# Nanobody replacements against a DUF1902 protein

The target is a DUF1902 domain-containing protein from Enterobacterales.

Target sequence: MGVVITRIEAFVVNVIHDDMWIAECDELGLVTEAKTYDELTEKVWEIAPELYEINGLGDHSEVFRLKFVQEQSSDSRVAL

Starting nanobody, numbered sequentially along the chain: EVQLVESGGGLVQAGGSLRLSCVASGITIGSDTLAWYRQPPGNERDWVATILGSRTKTADSVKGRFTVSRDNAKNTLYLQMNSLEPEDTATYYCWDLDNKIWGQGTLVTVSS

Co-folded model of the target and the binder:
């Protein structure tokens, strides 16, 4: 059994709600949207491994992590 | 049949500009997530820019020089490339993320 390589740093996925839930990650070249937050995270995980490989960051045998980041302000909170 | 066809590539002097087109057929690209990638000779594909609706993201290496846009009436994705450098030499591909379709590519060569 080979050693599973895990990246030290997680890729940052910025989450925005503007009519739709939107995810963006510059390092992966990822931009996607969905009607709900749960659907958004499912889409992100569906496409992120392919983008990881296509962008030459690694291969299918590697484990990488995503950090989902969303900011909300006191005058414009977003329901999940 | 569903396909994406890139055009607009060619030879250009450093500092010059080109506009690439990617015409879709067999599908309507409407609100699809679309992207440009490039493959320099002998290297792997690099992400260039992505568009979703009216939102765009651009790789740091080309930010401020390249602009992605689309014209839904023409079912076409564009990449405006300004201030071109020899390092921008590559085959440029369009990608429809939602349908998982790549174009065939258009070669851009930037000479000094």
């Amino acid at each position: 059994m080979g050693v599973v390589i895990t990246r030290i740093e997680a890729f940052v996925v910025n989450v925005i709600h503007d009519d739709m839930w939107i995810a963006e990650c510059d390092e992966l070249g990822l931009v996607t949207e969905a009607k709900t937050y749960d659907e958004l995270t499912e889409k992100v995980w569906e496409i992120a491994p392919e983008l990881y490989e296509i962008n030459g960051l690694g291969d299918h045998s590697e484990v990488f992590r995503l950090k989902f980041v969303q900011e909300q302000s006191s005058d414009s909170r977003v329901a999940l | 049949e569903v396909q994406l066809v890139e055009s607009g590539g060619g030879l250009v002097q450093a500092g010059g500009s080109l506009r690439l087109s990617c015409v879709a057929s067999g599908i309507t690209i409407g609100s699809d997530t679309l992207a440009w990638y490039r493959q320099p000779p002998g290297n792997e594909r690099d992400w260039v820019a992505t568009i979703l609706g009216s939102r765009t993201k651009t790789a740091d290496s080309v930010k401020g020089r390249f602009t992605v846009s689309r014209d839904n009436a023409k079912n076409t994705l564009y990449l405006q490339m300004n201030s071109l450098e020899p390092e921008d030499t590559a085959t440029y591909y369009c990608w429809d993320l939602d349908n998982k379709i790549w174009g065939q590519g258009t070669l851009v060569t930037v000479s000094s």

All structures and binding effects here are computed estimates, presumably reasonable but never measured.

## The CDR2 and CDR3 loops

Introducing isoleucine in place of Leu52, lysine in place of Arg55 and aspartate in place of Lys100 into the binder decreases its predicted affinity. Neither this mutant nor the starting design can be placed reliably on the target, so contacts offer no explanation. The starting design remains the running best.

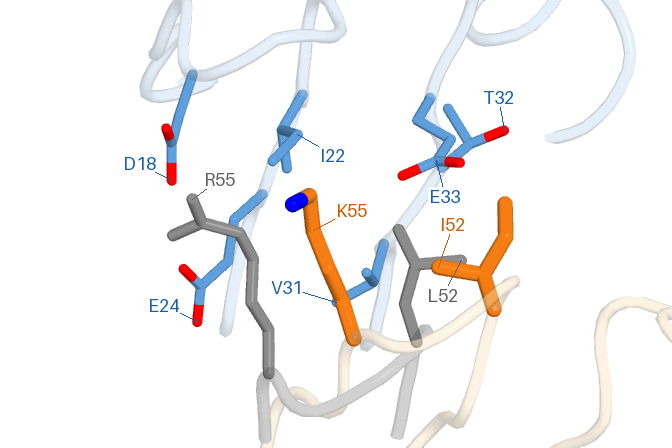
Isoleucine in place of Leu52 and lysine in place of Arg55 near target Asp18, Glu24 and Val31, with old side chains gray, new ones orange and target residues blue. Here and below, any dashes link polar atoms that lie close in one sampled model; the text follows the consensus of the predictions, so the two can differ.

Adding phenylalanine in place of Arg55, glutamine in place of Lys57 and methionine in place of Leu97 to the binder should make binding weaker. The complex is again uncertain, and no single replacement can be blamed.

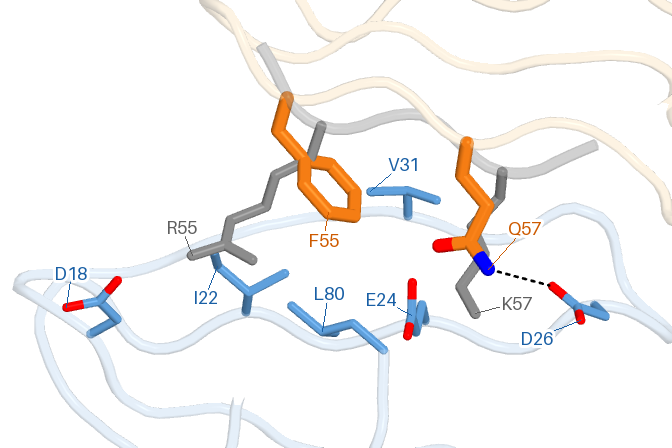
Glutamine in place of Lys57 and phenylalanine in place of Arg55, with target Asp18, Glu24 and Asp26.

With threonine in place of Asn99 in CDR3, predicted binding is about the same as for the running best. There is still no dependable binding position, and the replacement is not kept.

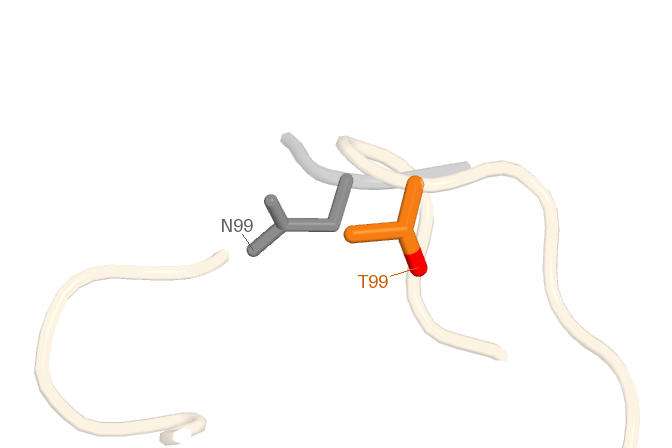
Threonine in place of Asn99, with no target residue near enough to draw.

For the mutant with arginine in place of Lys57, tyrosine in place of Thr58 and arginine in place of Lys100, affinity is estimated to be higher than that of the running best. A well-defined complex now appears. Binder Arg57 lies against target Glu24 and Val31 and forms salt bridges with Glu24 and Asp26, while binder Tyr58 only grazes Asp26. In CDR3, Arg100 pairs with Glu50 on a target helix.

Arginine's broad guanidinium group may engage these carboxylates better than lysine's single amine, though the three effects cannot be separated. All three replacements are carried forward.

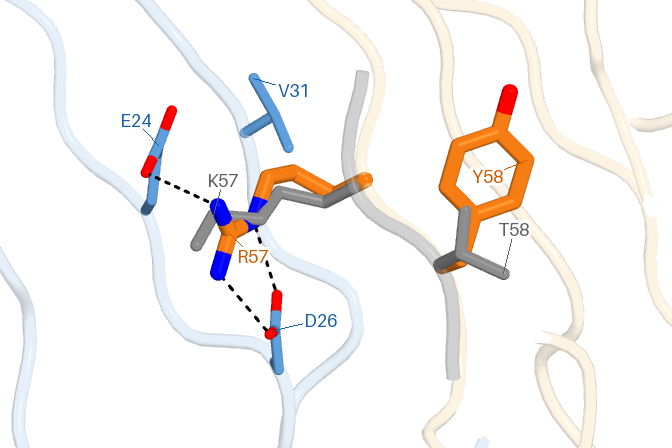
Arginine in place of Lys57 and tyrosine in place of Thr58, with target Glu24, Asp26 and Val31.

## CDR1, CDR2 and the target's strands

Judged against the running best, the mutant with lysine in place of Leu52 has a looser predicted hold on the target. Leucine covers target Val31, Thr32 and Glu33, whereas lysine loses Thr32 and forms no salt bridge with Glu33. Binder Tyr37 and Thr50 gain contacts with target Asn55 and Gly29, respectively, but apparently too little to compensate. This strand seems better matched by leucine's branched, nonpolar shape.

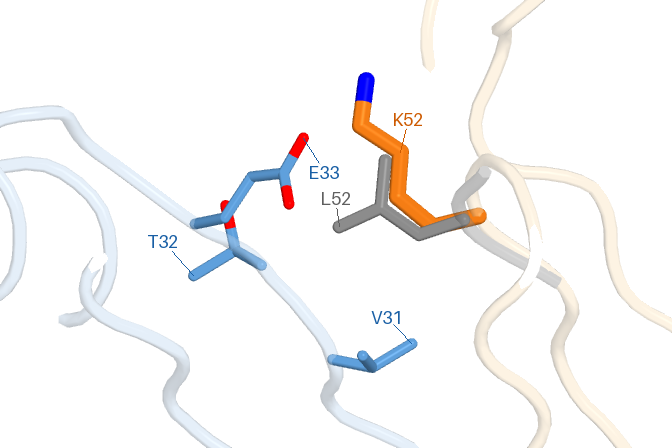
Lysine in place of Leu52, with target Val31, Thr32 and Glu33.

Combining arginine in place of Thr33, valine in place of Thr50 and lysine in place of Arg55 in the binder is expected to lower affinity sharply. In the running best, Thr33 brushes target Val31, Thr50 rests against it, and Arg55 forms salt bridges with target Asp18 and Glu24. The mutant has no reliable placement. Crowding near Val31 and poorer charge pairing are both possible causes.

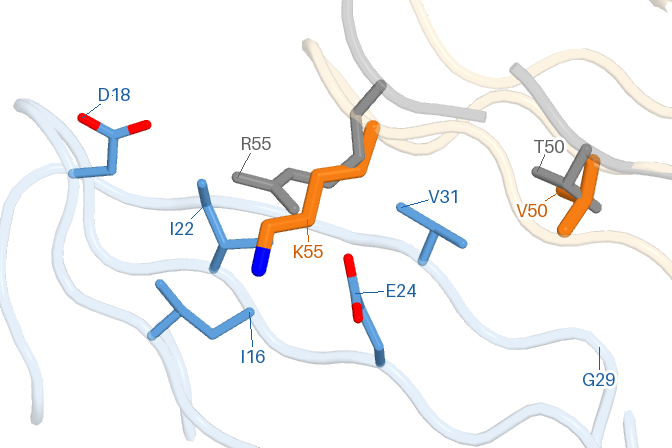
Lysine in place of Arg55 and valine in place of Thr50, overlaid on the earlier pose, with target Asp18, Glu24 and Val31.

Introducing serine in place of Thr33 into the binder increases its predicted affinity. Where threonine only skims target Val31, serine hydrogen-bonds to its backbone. Elsewhere, binder Thr50 bonds to the backbone of target Gly29, binder Tyr37 meets target Asn55, and binder Asp98 forms a salt bridge with target Lys43. Shedding a methyl group probably lets the hydroxyl reach the strand. This mutant becomes the running best.

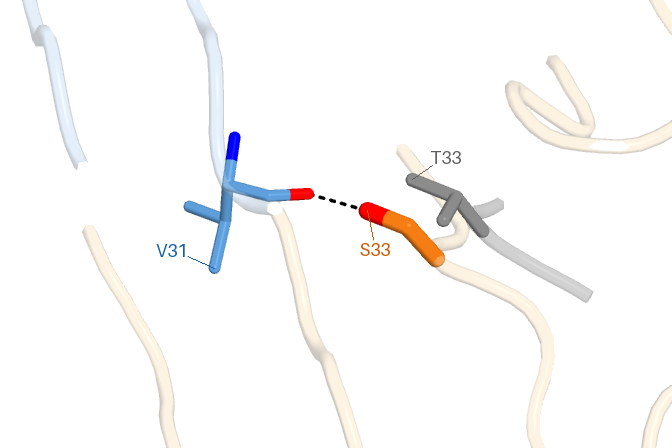
Serine in place of Thr33, with target Val31.

Adding lysine in place of Arg55 to the binder, this time alone, should make binding much weaker. Arginine pairs with both Asp18 and Glu24 of the target while lying along Ile22. Lysine keeps Asp18 and Ile22 but loses Glu24, and binder Thr50 loses its bond to target Gly29. Positive charge alone seems insufficient where one side chain has to span two acids.

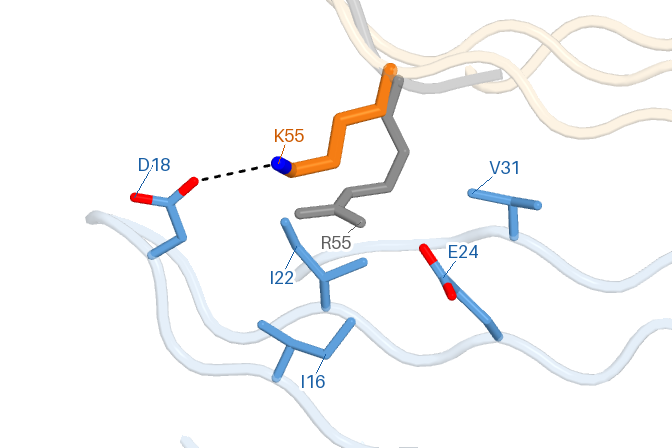
Lysine in place of Arg55, with target Asp18, Ile22 and Glu24.

With phenylalanine in place of Leu52, modelled binding is weaker than for the running best. The ring still covers target Val31, Thr32 and Glu33, but the binder shifts. Its Ser33 loses the backbone bond to Val31, and its Tyr37 trades contact with target Ile54 and a hydrogen bond to Asn55 for contacts with Gly29 and Leu51. The extra bulk may push the binder out of its better alignment.

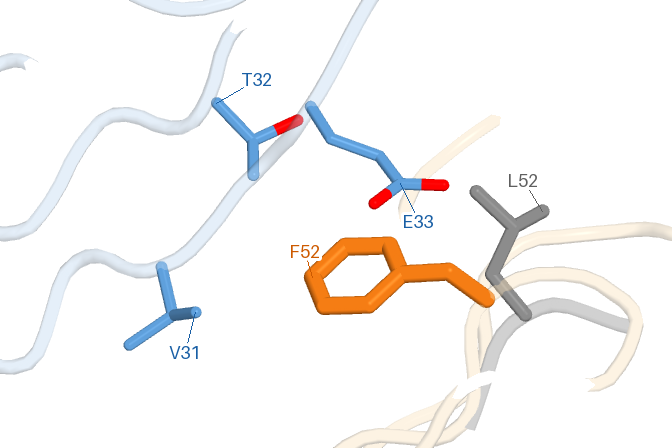
Phenylalanine in place of Leu52, with the old binder overlaid on the new pose beside target Val31, Thr32 and Glu33.

## The acidic patches and neighboring nonpolar surfaces

For the mutant with glutamine in place of Arg55, lysine in place of Arg57 and phenylalanine in place of Tyr58, affinity is estimated to be far lower than that of the running best. Gln55 touches target Ile22 but forms neither salt bridge. Lys57 keeps the bridge to target Glu24 but loses Asp26, and Phe58 makes no lasting contact. Framework contacts also rearrange, with binder Tyr37 leaving target Asn55. The missing salt bridges are a likely cause, though the effects are not isolated.

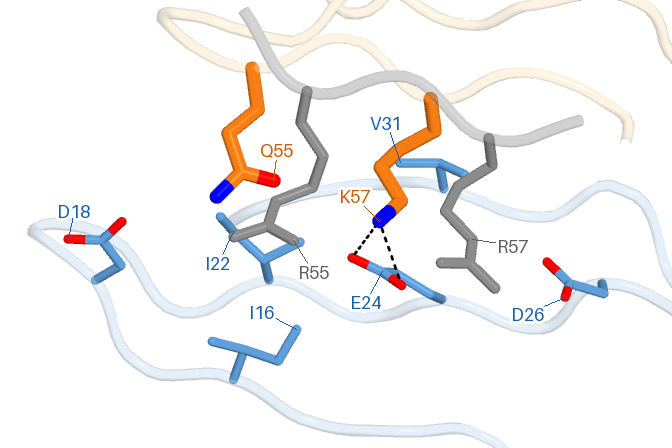
Glutamine in place of Arg55 and lysine in place of Arg57, with target Asp18, Glu24 and Asp26.

Judged against the running best, the mutant with threonine in place of Ser33, proline in place of Leu97 and aspartate in place of Arg100 has a far looser predicted hold. It no longer settles into a clear position, and each replacement could contribute. Threonine reverses an earlier gain, proline removes a leucine that sits against target Ile47 and Leu51, and aspartate puts a negative charge where arginine pairs with target Glu50.

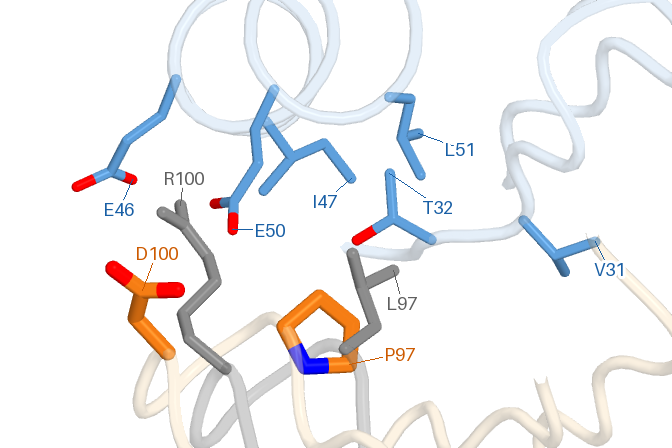
Aspartate in place of Arg100 and proline in place of Leu97, with target Ile47, Glu50 and Leu51.

Glutamine in place of Arg57 in the binder is expected to lower affinity greatly. This replacement alone leaves the complex uncertain. Neutral glutamine cannot reproduce arginine's salt bridges with target Glu24 and Asp26, which suggests that they help anchor CDR2.

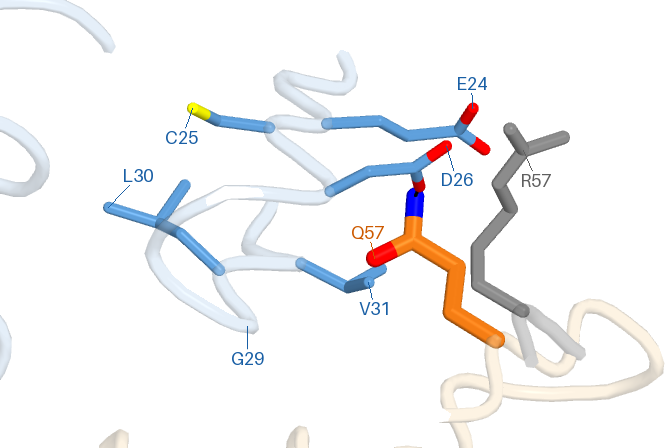
Glutamine in place of Arg57, with target Glu24, Asp26 and Val31.

Introducing alanine in place of Ser33, phenylalanine in place of Leu52 and isoleucine in place of Leu97 into the binder greatly decreases its predicted affinity. No trustworthy arrangement emerges. Alanine lacks a hydroxyl to offer target Val31, phenylalanine is already unfavorable alone, and isoleucine may fit differently against target Ile47 and Leu51. Their individual shares of the loss are unknown.

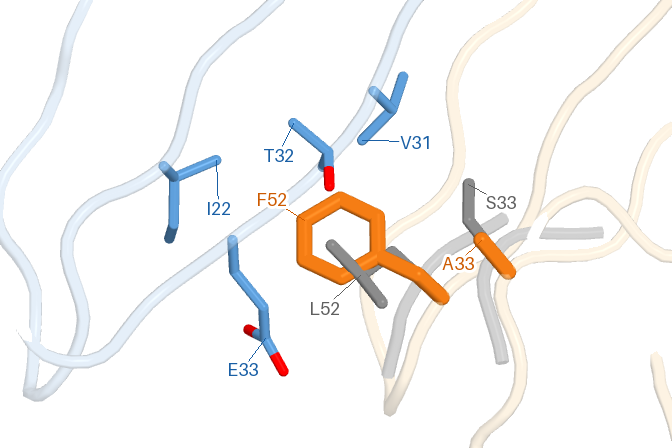
Phenylalanine in place of Leu52 and alanine in place of Ser33, with target Val31, Thr32 and Glu33.

Adding proline in place of Leu52 to the binder should make binding much weaker. Leucine's fit along target Val31 to Glu33 gives way to an ill-defined complex. Proline reaches less far and restricts the backbone, so it may both remove packing and distort CDR2.

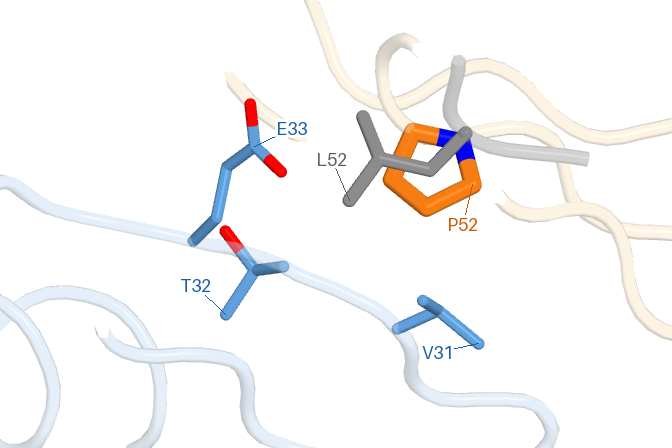
Proline in place of Leu52, with target Val31, Thr32 and Glu33.

## The interface rim and the target's helical face

With isoleucine in place of Thr56, predicted binding is stronger than for the running best. Neither side chain touches the target consistently, so contacts do not explain the gain. An effect on the loop between binder Arg55 and Arg57 is one possibility. The replacement is kept.

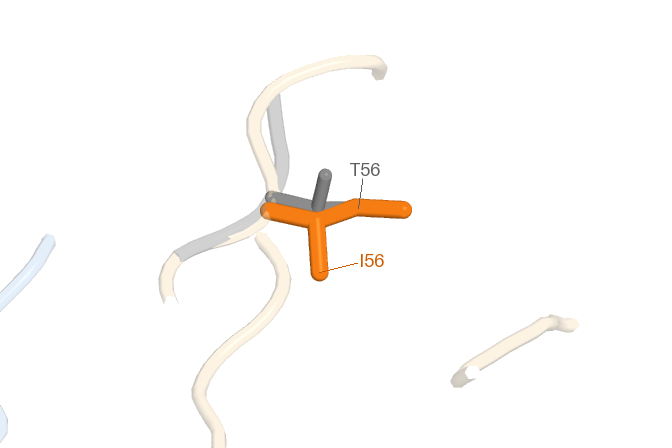
Isoleucine in place of Thr56, with no target residue near enough to draw.

For the mutant with histidine in place of Asp32, isoleucine in place of Leu34 and tyrosine in place of Asp98, affinity is estimated to be higher than that of the running best. Binder positions 32 and 34 make no persistent target contact before or after. Position 98 gives up its salt bridge with target Lys43, and the tyrosine instead lies against Lys43 and Ile47 and hydrogen-bonds to target Thr32. Binder Arg100 moves its packing from target Ile47 to Glu50.

Tyrosine's reach across helix and strand may help, as may removing two negative charges from a binder facing an acidic site. No replacement can be credited alone, and all three are kept.

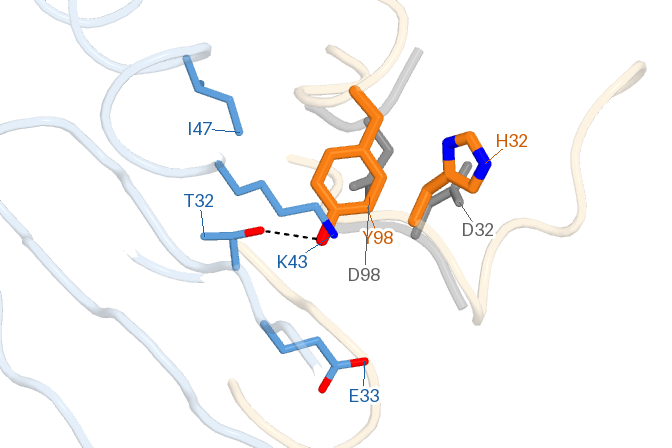
Tyrosine in place of Asp98 and histidine in place of Asp32, with target Thr32, Lys43 and Ile47.

## The whole interface

The best design overall is: EVQLVESGGGLVQAGGSLRLSCVASGITIGSHSIAWYRQPPGNERDWVATILGSRIRYADSVKGRFTVSRDNAKNTLYLQMNSLEPEDTATYYCWDLYNRIWGQGTLVTVSS

It carries His32, Ser33, Ile34, Ile56, Arg57, Tyr58, Tyr98 and Arg100. Its interface is confidently modelled, and its predicted binding is far stronger than that of the starting nanobody.

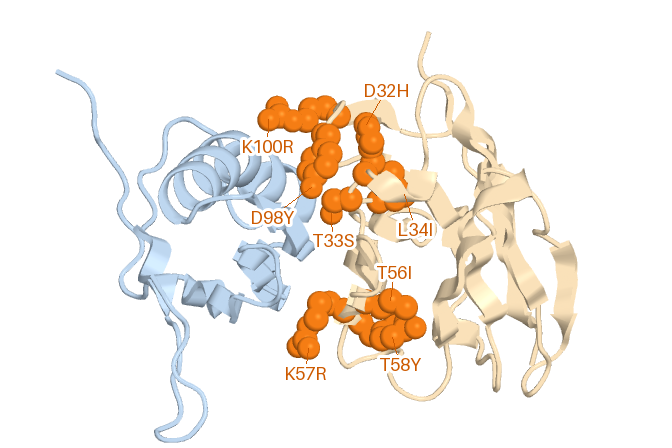
The final complex, with the target pale blue, the binder pale orange and side chains that differ from the start as orange spheres.

The predictions favor arginines facing the target's acids: binder Arg55 at Asp18 and Glu24, and binder Arg57 at Glu24 and Asp26. Binder Arg100 at target Glu50 fits this pattern, though it is never varied alone. Along the target strand from Gly29 to Glu33, they favor serine at binder position 33 for backbone hydrogen bonding, alongside Thr50, and leucine at 52 for packing.

On the helical face, the favored design uses aromatic side chains, with Tyr98 against target Lys43 and Ile47, and the unvaried Tyr37, Trp95 and Trp102 around target Ile54. Binder Leu97 ends up against target Leu30, and isoleucine is preferred at 56 despite lacking a steady contact.

The predictions argue against lysine at binder position 55, glutamine at 57, anything bulkier than serine among the residues tried at 33, and lysine, phenylalanine or proline at 52.